Biochemist: The target is a bacterial flavohemoprotein: MTPEKIELVQGTWARVAPNADQVAVLFYDRLFEIAPEVKPLFKGDMQEQGKKLMQMLSLAVNGLPKLEALVPAVQDMGVRHLDYRVKPEHYDSVGAALLWTLEQGLGEDYTPEVRQAWTETYVTLATVMKDAAAAAAA

The starting minibinder is: PENIYDMSIEELEEYLEELMQMLQAKLEKFVRSPEDDEERAKKITRLANRYWDVWFEYQERQRRQ

Predicted structure:
């Protein structure tokens, strides 16, 4: 991740984060449309689930400037998701829903450069998580 | 050492909020520092792992409801 891409991600996240409750609704609605089979993994109060999701996304975005030092935390998170029954293919659906949600929230600010920066961010994190989970399962 | 298995669902929710606030504060200080302090990174990792352990217990209780 280049400093320029990190700035794009953090700047655009700052624009959508004040509407976190609405962003979470958009995200889950899209995710369940794309991958209805993951819906049973999300039990309980969806409003509270959305709040926690947005807090975790904020944490990940804030950590990007020093991501290399935080790779062990991301790896450990990936391993824990094995116990939560998240499959590798679910990461693709999550990424698609996230990018779609950002497009809705940013409108004209969702430029090709913003899309590319967010895609790289998500793919980097998801790859670290999936690789750690695969190594733990072996 | 706090025993999360004795906590109610409501207490787990409050604990998750406390852990997230601590994580956000520690991460902000770490990222703003001009130096990569390995001990600070390890503390953030341990706190994040605690958050996820509490999170998955909270989710399990929700499934059993």
């Amino acid at each position: 991740m280049t400093p320029e891409k990190i700035e794009l991600v953090q700047g655009t996240w700052a624009r959508v984060a004040p509407n976190a409750d609405q962003v979470a609704v958009l995200f889950y609605d899209r995710l369940f449309e794309i991958a209805p089979e993951v819906k049973p993994l999300f039990k309980g109060d969806m409003q509270e689930q959305g709040k926690k999701l947005m807090q975790m996304l904020s944490l990940a975005v804030n950590g990007l400037p020093k991501l290399e030092a935080l790779v062990p935390a991301v790896q450990d998170m990936g391993v824990r998701h094995l116990d939560y029954r998240v499959k590798p293919e679910h990461y693709d659906s999550v990424g698609a829903a996230l990018l779609w949600t950002l497009e809705q929230g940013l409108g004209e600010d969702y430029t090709p450069e913003v899309r590319q920066a967010w895609t790289e961010t998500y793919v980097t994190l998801a790859t670290v998580m999936k690789d750690a989970a695969a190594a733990a399962a072996a | 050492p706090e025993n999360i298995y004795d906590m109610s669902i409501e207490e787990l929710e409050e604990y998750l909020e406390e852990l997230m606030q601590m994580l956000q504060a520690k991460l902000e200080k770490f990222v703003r520092s001009p130096e990569d302090d390995e001990e600070r990174a390890k503390k953030i990792t341990r706190l994040a792992n605690r958050y996820w352990d509490v999170w998955f217990e909270y989710q399990e209780r929700q499934r059993r409801q």

Structural biologist: All structures and binding effects here are predictions, not measurements, and may be mistaken.

Biochemist: The first round is W55D. Trp55, in the binder's second helix, only grazes target Gln49 and Lys52. What happens?

Structural biologist: Predicted binding is about the same, so the starting design stays. Asp55 forms a salt bridge with target Lys52, but binder Leu16 loses its packing on that lysine, and binder Phe56 loses target Arg80 and His81. The gain and losses may cancel.

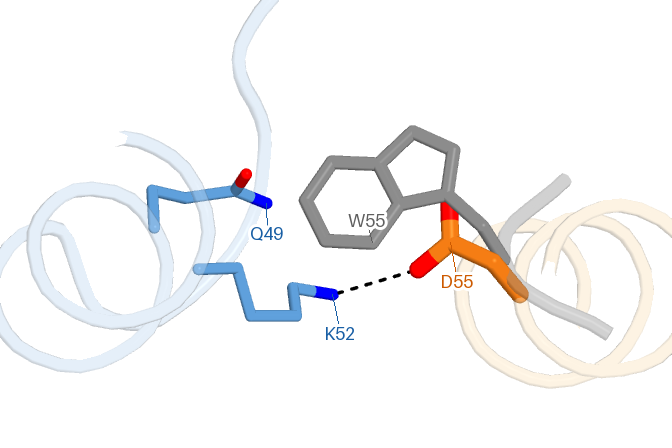
W55D beside target Gln49 and Lys52, with the old side chain gray, the new one orange and target residues blue. The close-ups each come from a single predicted structure, whose polar contacts are dashed; the text counts only contacts that most of the models share.

Biochemist: What about V31K/A41N/N49T? Binder Val31 rests on target Pro65, Ala41 brushes target Ala69, and Asn49 packs against and hydrogen-bonds to target Asp76 and Arg80.

Structural biologist: This is expected to be a far weaker binder and is dropped. No reliable bound arrangement emerges, so contacts cannot show which mutation is responsible.

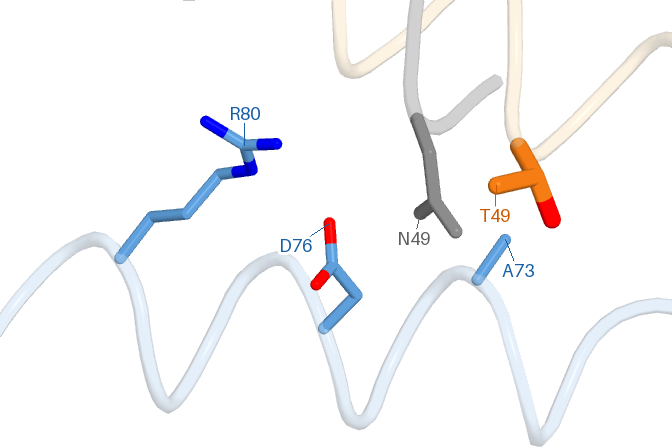
N49T with target Ala73, Asp76 and Arg80.

Biochemist: And V31K alone, replacing that first-helix valine against target Pro65?

Structural biologist: Again a much weaker binder is expected, so valine stays. Lys31 hydrogen-bonds to target Asn62, while the binder's loop loses contacts with target Lys66. A compact, nonpolar side chain probably suits the proline better than a long, charged one. This mutation could account for the previous round's result by itself.

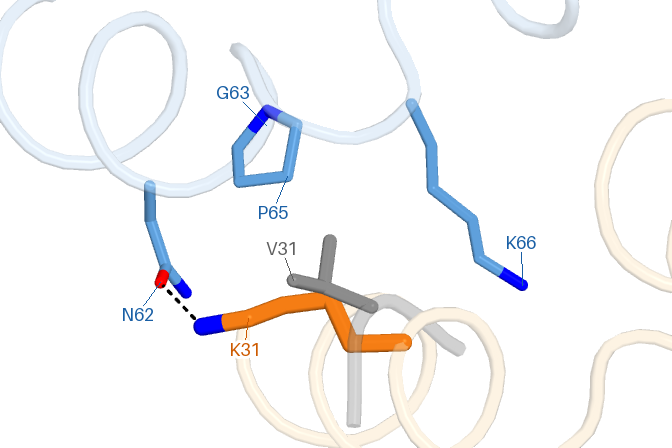
V31K among target Asn62, Gly63, Pro65 and Lys66.

Biochemist: Next is E13N. Glu13, in the binder's first helix, lies near target Glu48.

Structural biologist: The prediction is a stronger binder, which becomes the best design so far. Asn13 packs against target Glu48 and hydrogen-bonds to target Lys52. A neutral amide likely relieves repulsion between the two acids, although binder Glu17 now sits near that target glutamate.

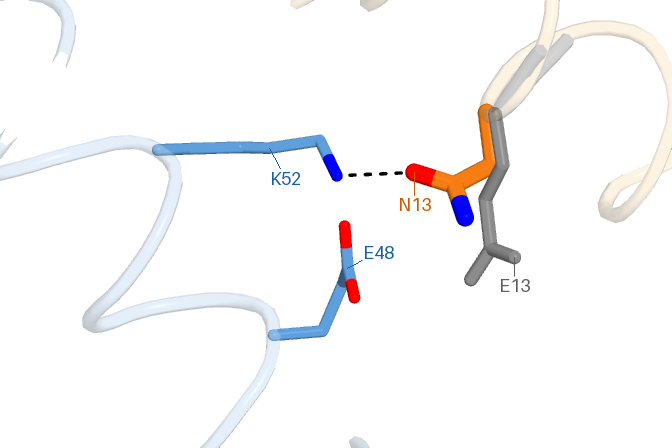
E13N beside target Glu48 and Lys52.

Biochemist: How does R40L/W55Y fare? Binder Arg40 has no lasting target contact, and Trp55 just reaches target Lys52.

Structural biologist: It is expected to be a stronger binder, and both mutations carry forward. Leu40 still has no regular partner, but Tyr55 lies against target Lys52 and hydrogen-bonds to target Gln49. Binder Gln24 loses contacts, including target Leu59. Tyrosine's ring and hydroxyl plausibly suit this polar patch, though neither mutation is tested alone.

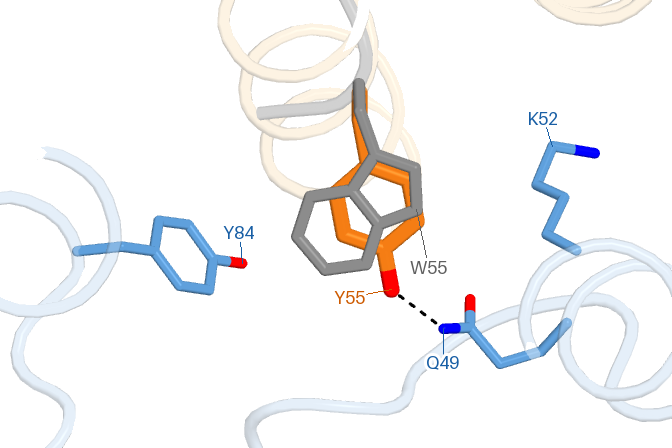
W55Y with target Gln49, Lys52 and Tyr84.

Biochemist: Then N13I/F56T? Binder Asn13 hydrogen-bonds to target Glu48 and Lys52, while Phe56 nestles against target Arg80, His81 and Tyr84.

Structural biologist: A weaker binder is expected, and neither is kept. Ile13 touches target Glu48 without the hydrogen bonds, Thr56 has no persistent contact, and binder Trp52 loses target His81. Losing either the amide or the aromatic ring could be costly.

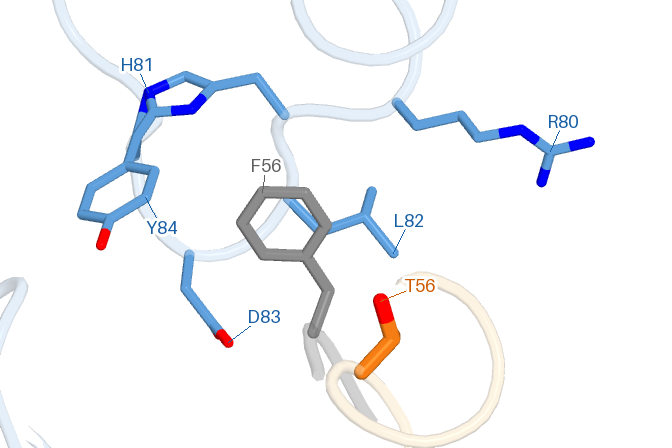
F56T near target Arg80, His81, Leu82, Asp83 and Tyr84.

Biochemist: What does Y58W do? Tyr58, in the binder's second helix, leans on target Lys52.

Structural biologist: Expected binding hardly changes, so the best design so far stands. The larger ring spans target Glu48, Gln49 and Lys52, but binder Arg63 loses target Lys43. Broader contact here apparently isn't enough alone.

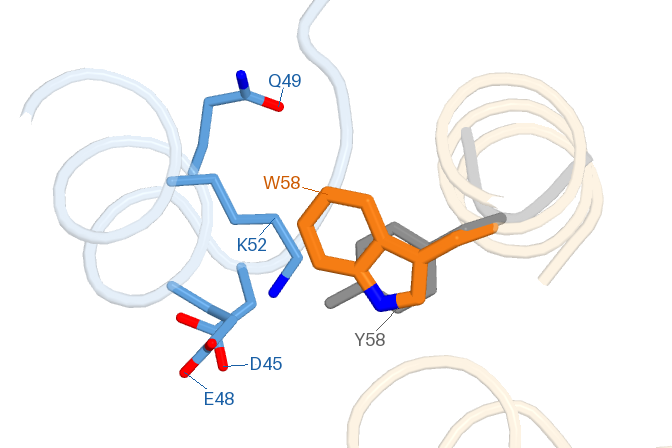
Y58W with target Asp45, Glu48, Gln49 and Lys52.

Biochemist: Binder Leu16 also rests on target Lys52, from the first helix. What about L16F?

Structural biologist: That is expected to be a much weaker binder, so leucine remains. Phe16 still meets the lysine, while binder Tyr55 loses its hydrogen bond to target Gln49. The rigid ring may crowd its neighbors, but the contacts don't explain so large a loss.

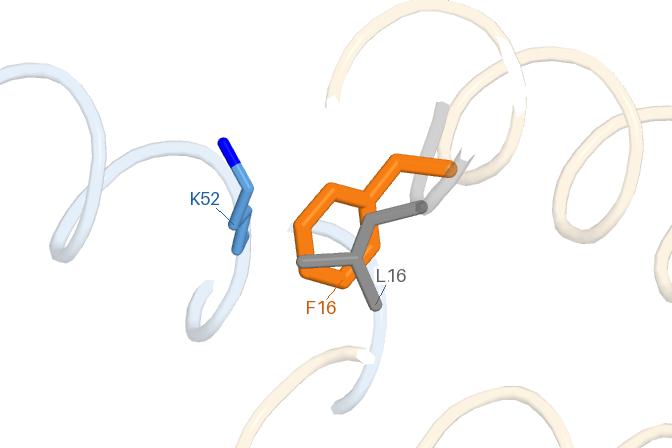
L16F beside target Lys52.

Biochemist: And R32A? Arg32, in the binder's first helix, has no consistent partner on the target.

Structural biologist: The modelled binding is essentially unchanged, and the mutation is left behind. Ala32 has no partner either, which suggests this side chain contributes little to the interface.

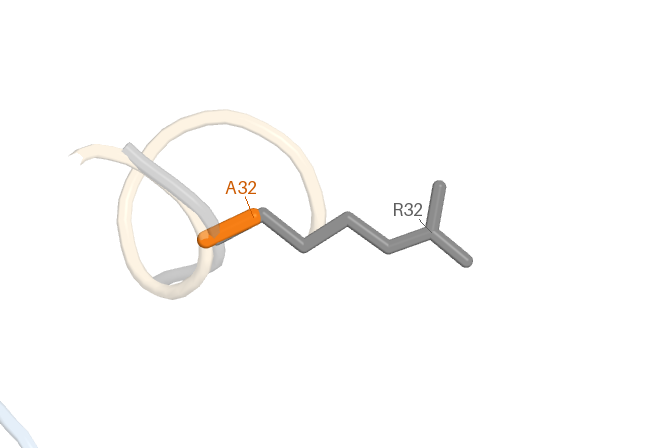
R32A, with no target residue close enough to draw.

Biochemist: Next comes L16M/A41M/D53S. Binder Leu16 contacts target Lys52, Ala41 skims target Ala69, and Asp53 forms a salt bridge with target Arg80.

Structural biologist: Together they give a predicted weaker binder and are discarded. Met16 keeps the lysine contact, Met41 only brushes target Ala69 and Leu70, and Ser53 scarcely reaches target Arg80, against which binder Asn49 also stops packing. The missing salt bridge is a plausible cause, though replacing Leu16 may matter too.

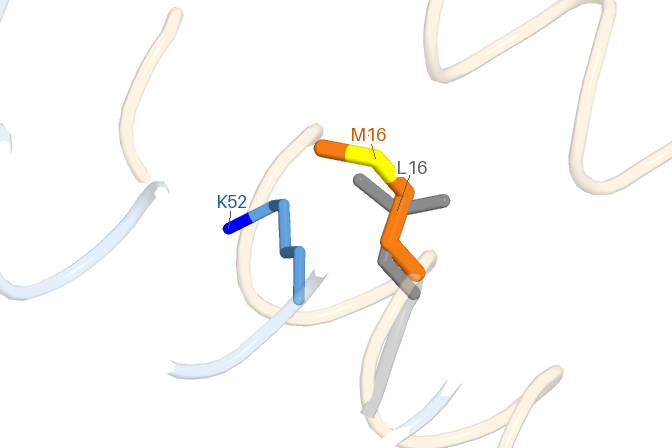
L16M beside target Lys52.

Biochemist: What about D36Q? Asp36, in the binder's loop, lies against target Lys66 and forms a salt bridge with it.

Structural biologist: A comparable binder is expected, and aspartate stays. Gln36 makes only glancing contact with target Lys66 and Ala69. The salt bridge may be worth little, as is common where water competes for the charges.

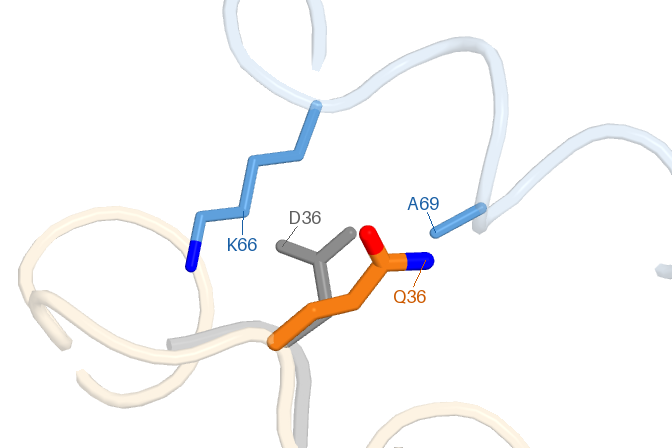
D36Q near target Lys66 and Ala69.

Biochemist: And E17Q/S33E/N49Y? Binder Glu17 pairs with target Lys51 and hydrogen-bonds to target Gln55. Binder Ser33 has a backbone hydrogen bond to target Lys66, and Asn49 sits against target Asp76 and Arg80, hydrogen-bonding to the aspartate.

Structural biologist: The expectation is a far weaker binder, so none carries forward. Glu33 keeps the backbone bond, but Gln17 loses its partners and Tyr49 shifts to target Val74. Binder Phe56 also loses target Arg80. Disrupting polar contacts on both helices probably hurts, though the individual effects can't be separated.

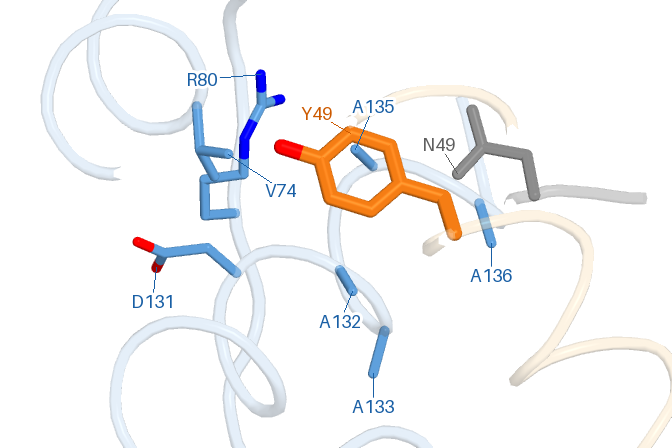
N49Y with target Val74, Arg80, Asp131 and nearby alanines.

Biochemist: Back at the salt bridge between binder Asp36 and target Lys66, what does D36N do?

Structural biologist: It is expected to be neither a stronger nor a weaker binder, and isn't adopted. Asn36 packs against the lysine and hydrogen-bonds to it, further suggesting that the negative charge is dispensable.

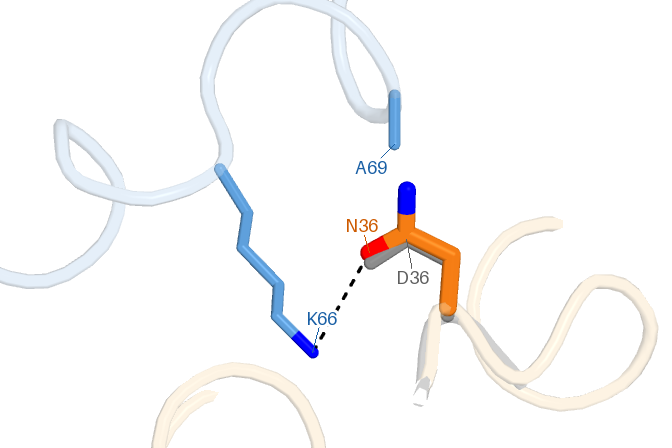
D36N near target Lys66 and Ala69.

Biochemist: How about L23N/A48G? Binder Leu23 sits against target Leu59, and Ala48 lightly touches target Ala73.

Structural biologist: This pair is expected to make a much weaker binder and is rejected. Asn23 hardly reaches the leucine, and Gly48 has no stable contact. A polar amide is a poor partner for leucine, and glycine tends to destabilize helices, so either could contribute.

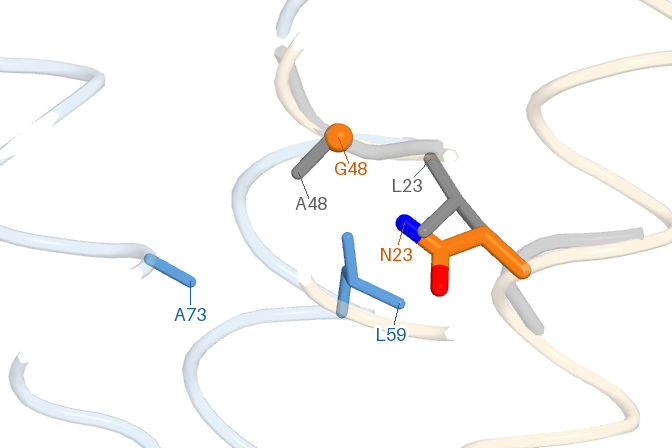
L23N/A48G with target Leu59 and Ala73.

Biochemist: Now A48L/Y58W/Q59M, all in the binder's second helix. Ala48 grazes target Ala73, Tyr58 rests on target Lys52, and Gln59 hydrogen-bonds to target Gln49 and touches target Tyr84.

Structural biologist: A stronger binder is expected, making this the best design so far. Leu48 packs against target Met56 and Ala73, Trp58 covers target Glu48, Gln49 and Lys52, and Met59 reaches target Phe42, Gln49 and Tyr84. Added nonpolar contact seems to outweigh binder Tyr55 losing its hydrogen bond and Leu27 losing target Leu70. Since Y58W alone makes little difference, the gain probably needs at least one of the other mutations.

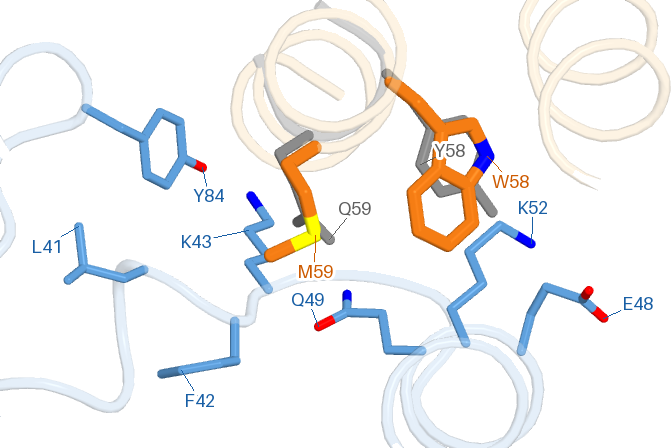
Y58W/Q59M among target Leu41, Phe42, Lys43, Glu48, Gln49, Lys52 and Tyr84.

Biochemist: What of W52N/W58N/E60D? Binder Trp52 lies against target Met56, Met77 and His81, Trp58 spans target Glu48, Gln49 and Lys52, and Glu60 forms a salt bridge with target Arg85.

Structural biologist: The result is a predicted weaker binder, so all three are set aside. Asn52 contacts target Arg80 instead, Asn58 just brushes target Lys52, and Asp60 loses the salt bridge and grazes target Tyr84. Removing two large rings likely leaves less surface buried, and the shorter acid may add to the cost.

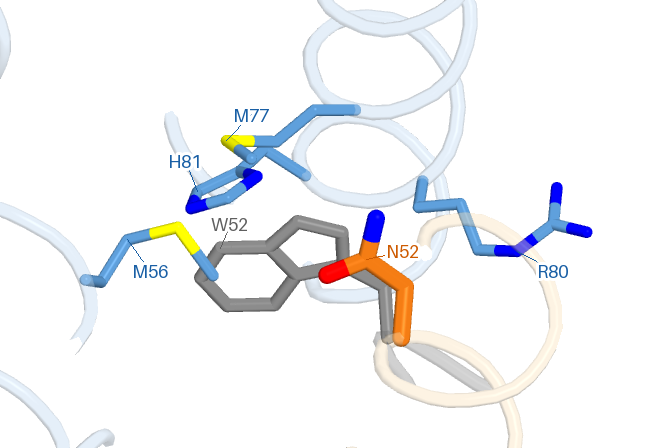
W52N with target Met56, Met77, Arg80 and His81.

Biochemist: And L27M/D36E? Binder Leu27 touches target Leu59, Asn62 and Gly63, while Asp36 pairs with target Lys66.

Structural biologist: Predicted binding stays level, and neither is retained. Met27 keeps those contacts and adds target Leu70, while Glu36 moves to target Ala69. Binder Val31 trades target Pro65 for Gly63. Contacts appear to be redistributed without a net gain.

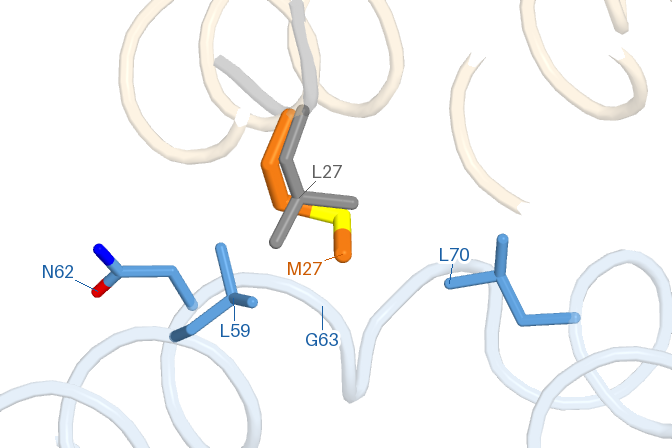
L27M among target Leu59, Asn62, Gly63 and Leu70.

Biochemist: Which design is best overall?

Structural biologist: The one carrying E13N/R40L/A48L/W55Y/Y58W/Q59M, which is expected to be a far stronger binder than the start and has a confidently modelled interface. Its sequence is: PENIYDMSIEELNEYLEELMQMLQAKLEKFVRSPEDDEELAKKITRLLNRYWDVYFEWMERQRRQ

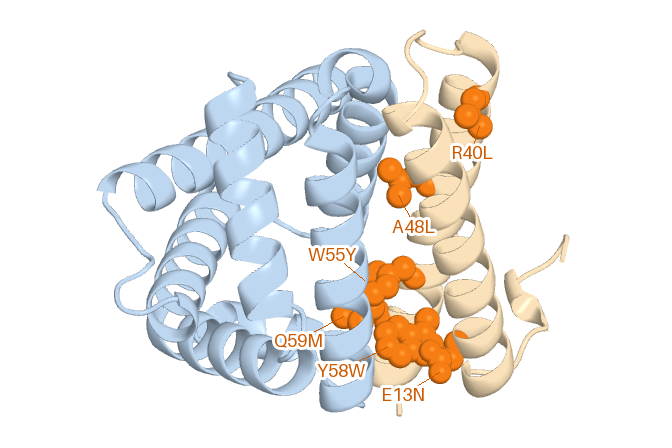
The final complex, with the target pale blue, the binder pale orange and side chains that differ from the start as orange spheres.

Biochemist: So what does this target want from a binder?

Structural biologist: The predictions favor a nonpolar center. Binder Met20, Leu23 and Leu27 gather around target Leu59, Phe30 covers target Ala69 and Leu70, and Leu48, Tyr51 and Trp52 meet target Met56. Binder Phe56 and Met59 extend that surface to target Tyr84, while Leu16 and the aromatic residues at 55 and 58 flank target Lys52.

Around that center they favor matched polar groups: a neutral amide at binder position 13 beside target Glu48, Glu17 facing target Lys51, Asn49 facing target Asp76, and Asp53 facing target Arg80. Of those four, only position 13 is tested alone. The charges at binder positions 32 and 36 look optional.

The clearest things to avoid in the binder are lysine at 31 and phenylalanine at 16, where valine and leucine are preferred. Combined mutations also argue against tyrosine at 49, glycine at 48, and small polar replacements for Leu23, Trp52 or Phe56.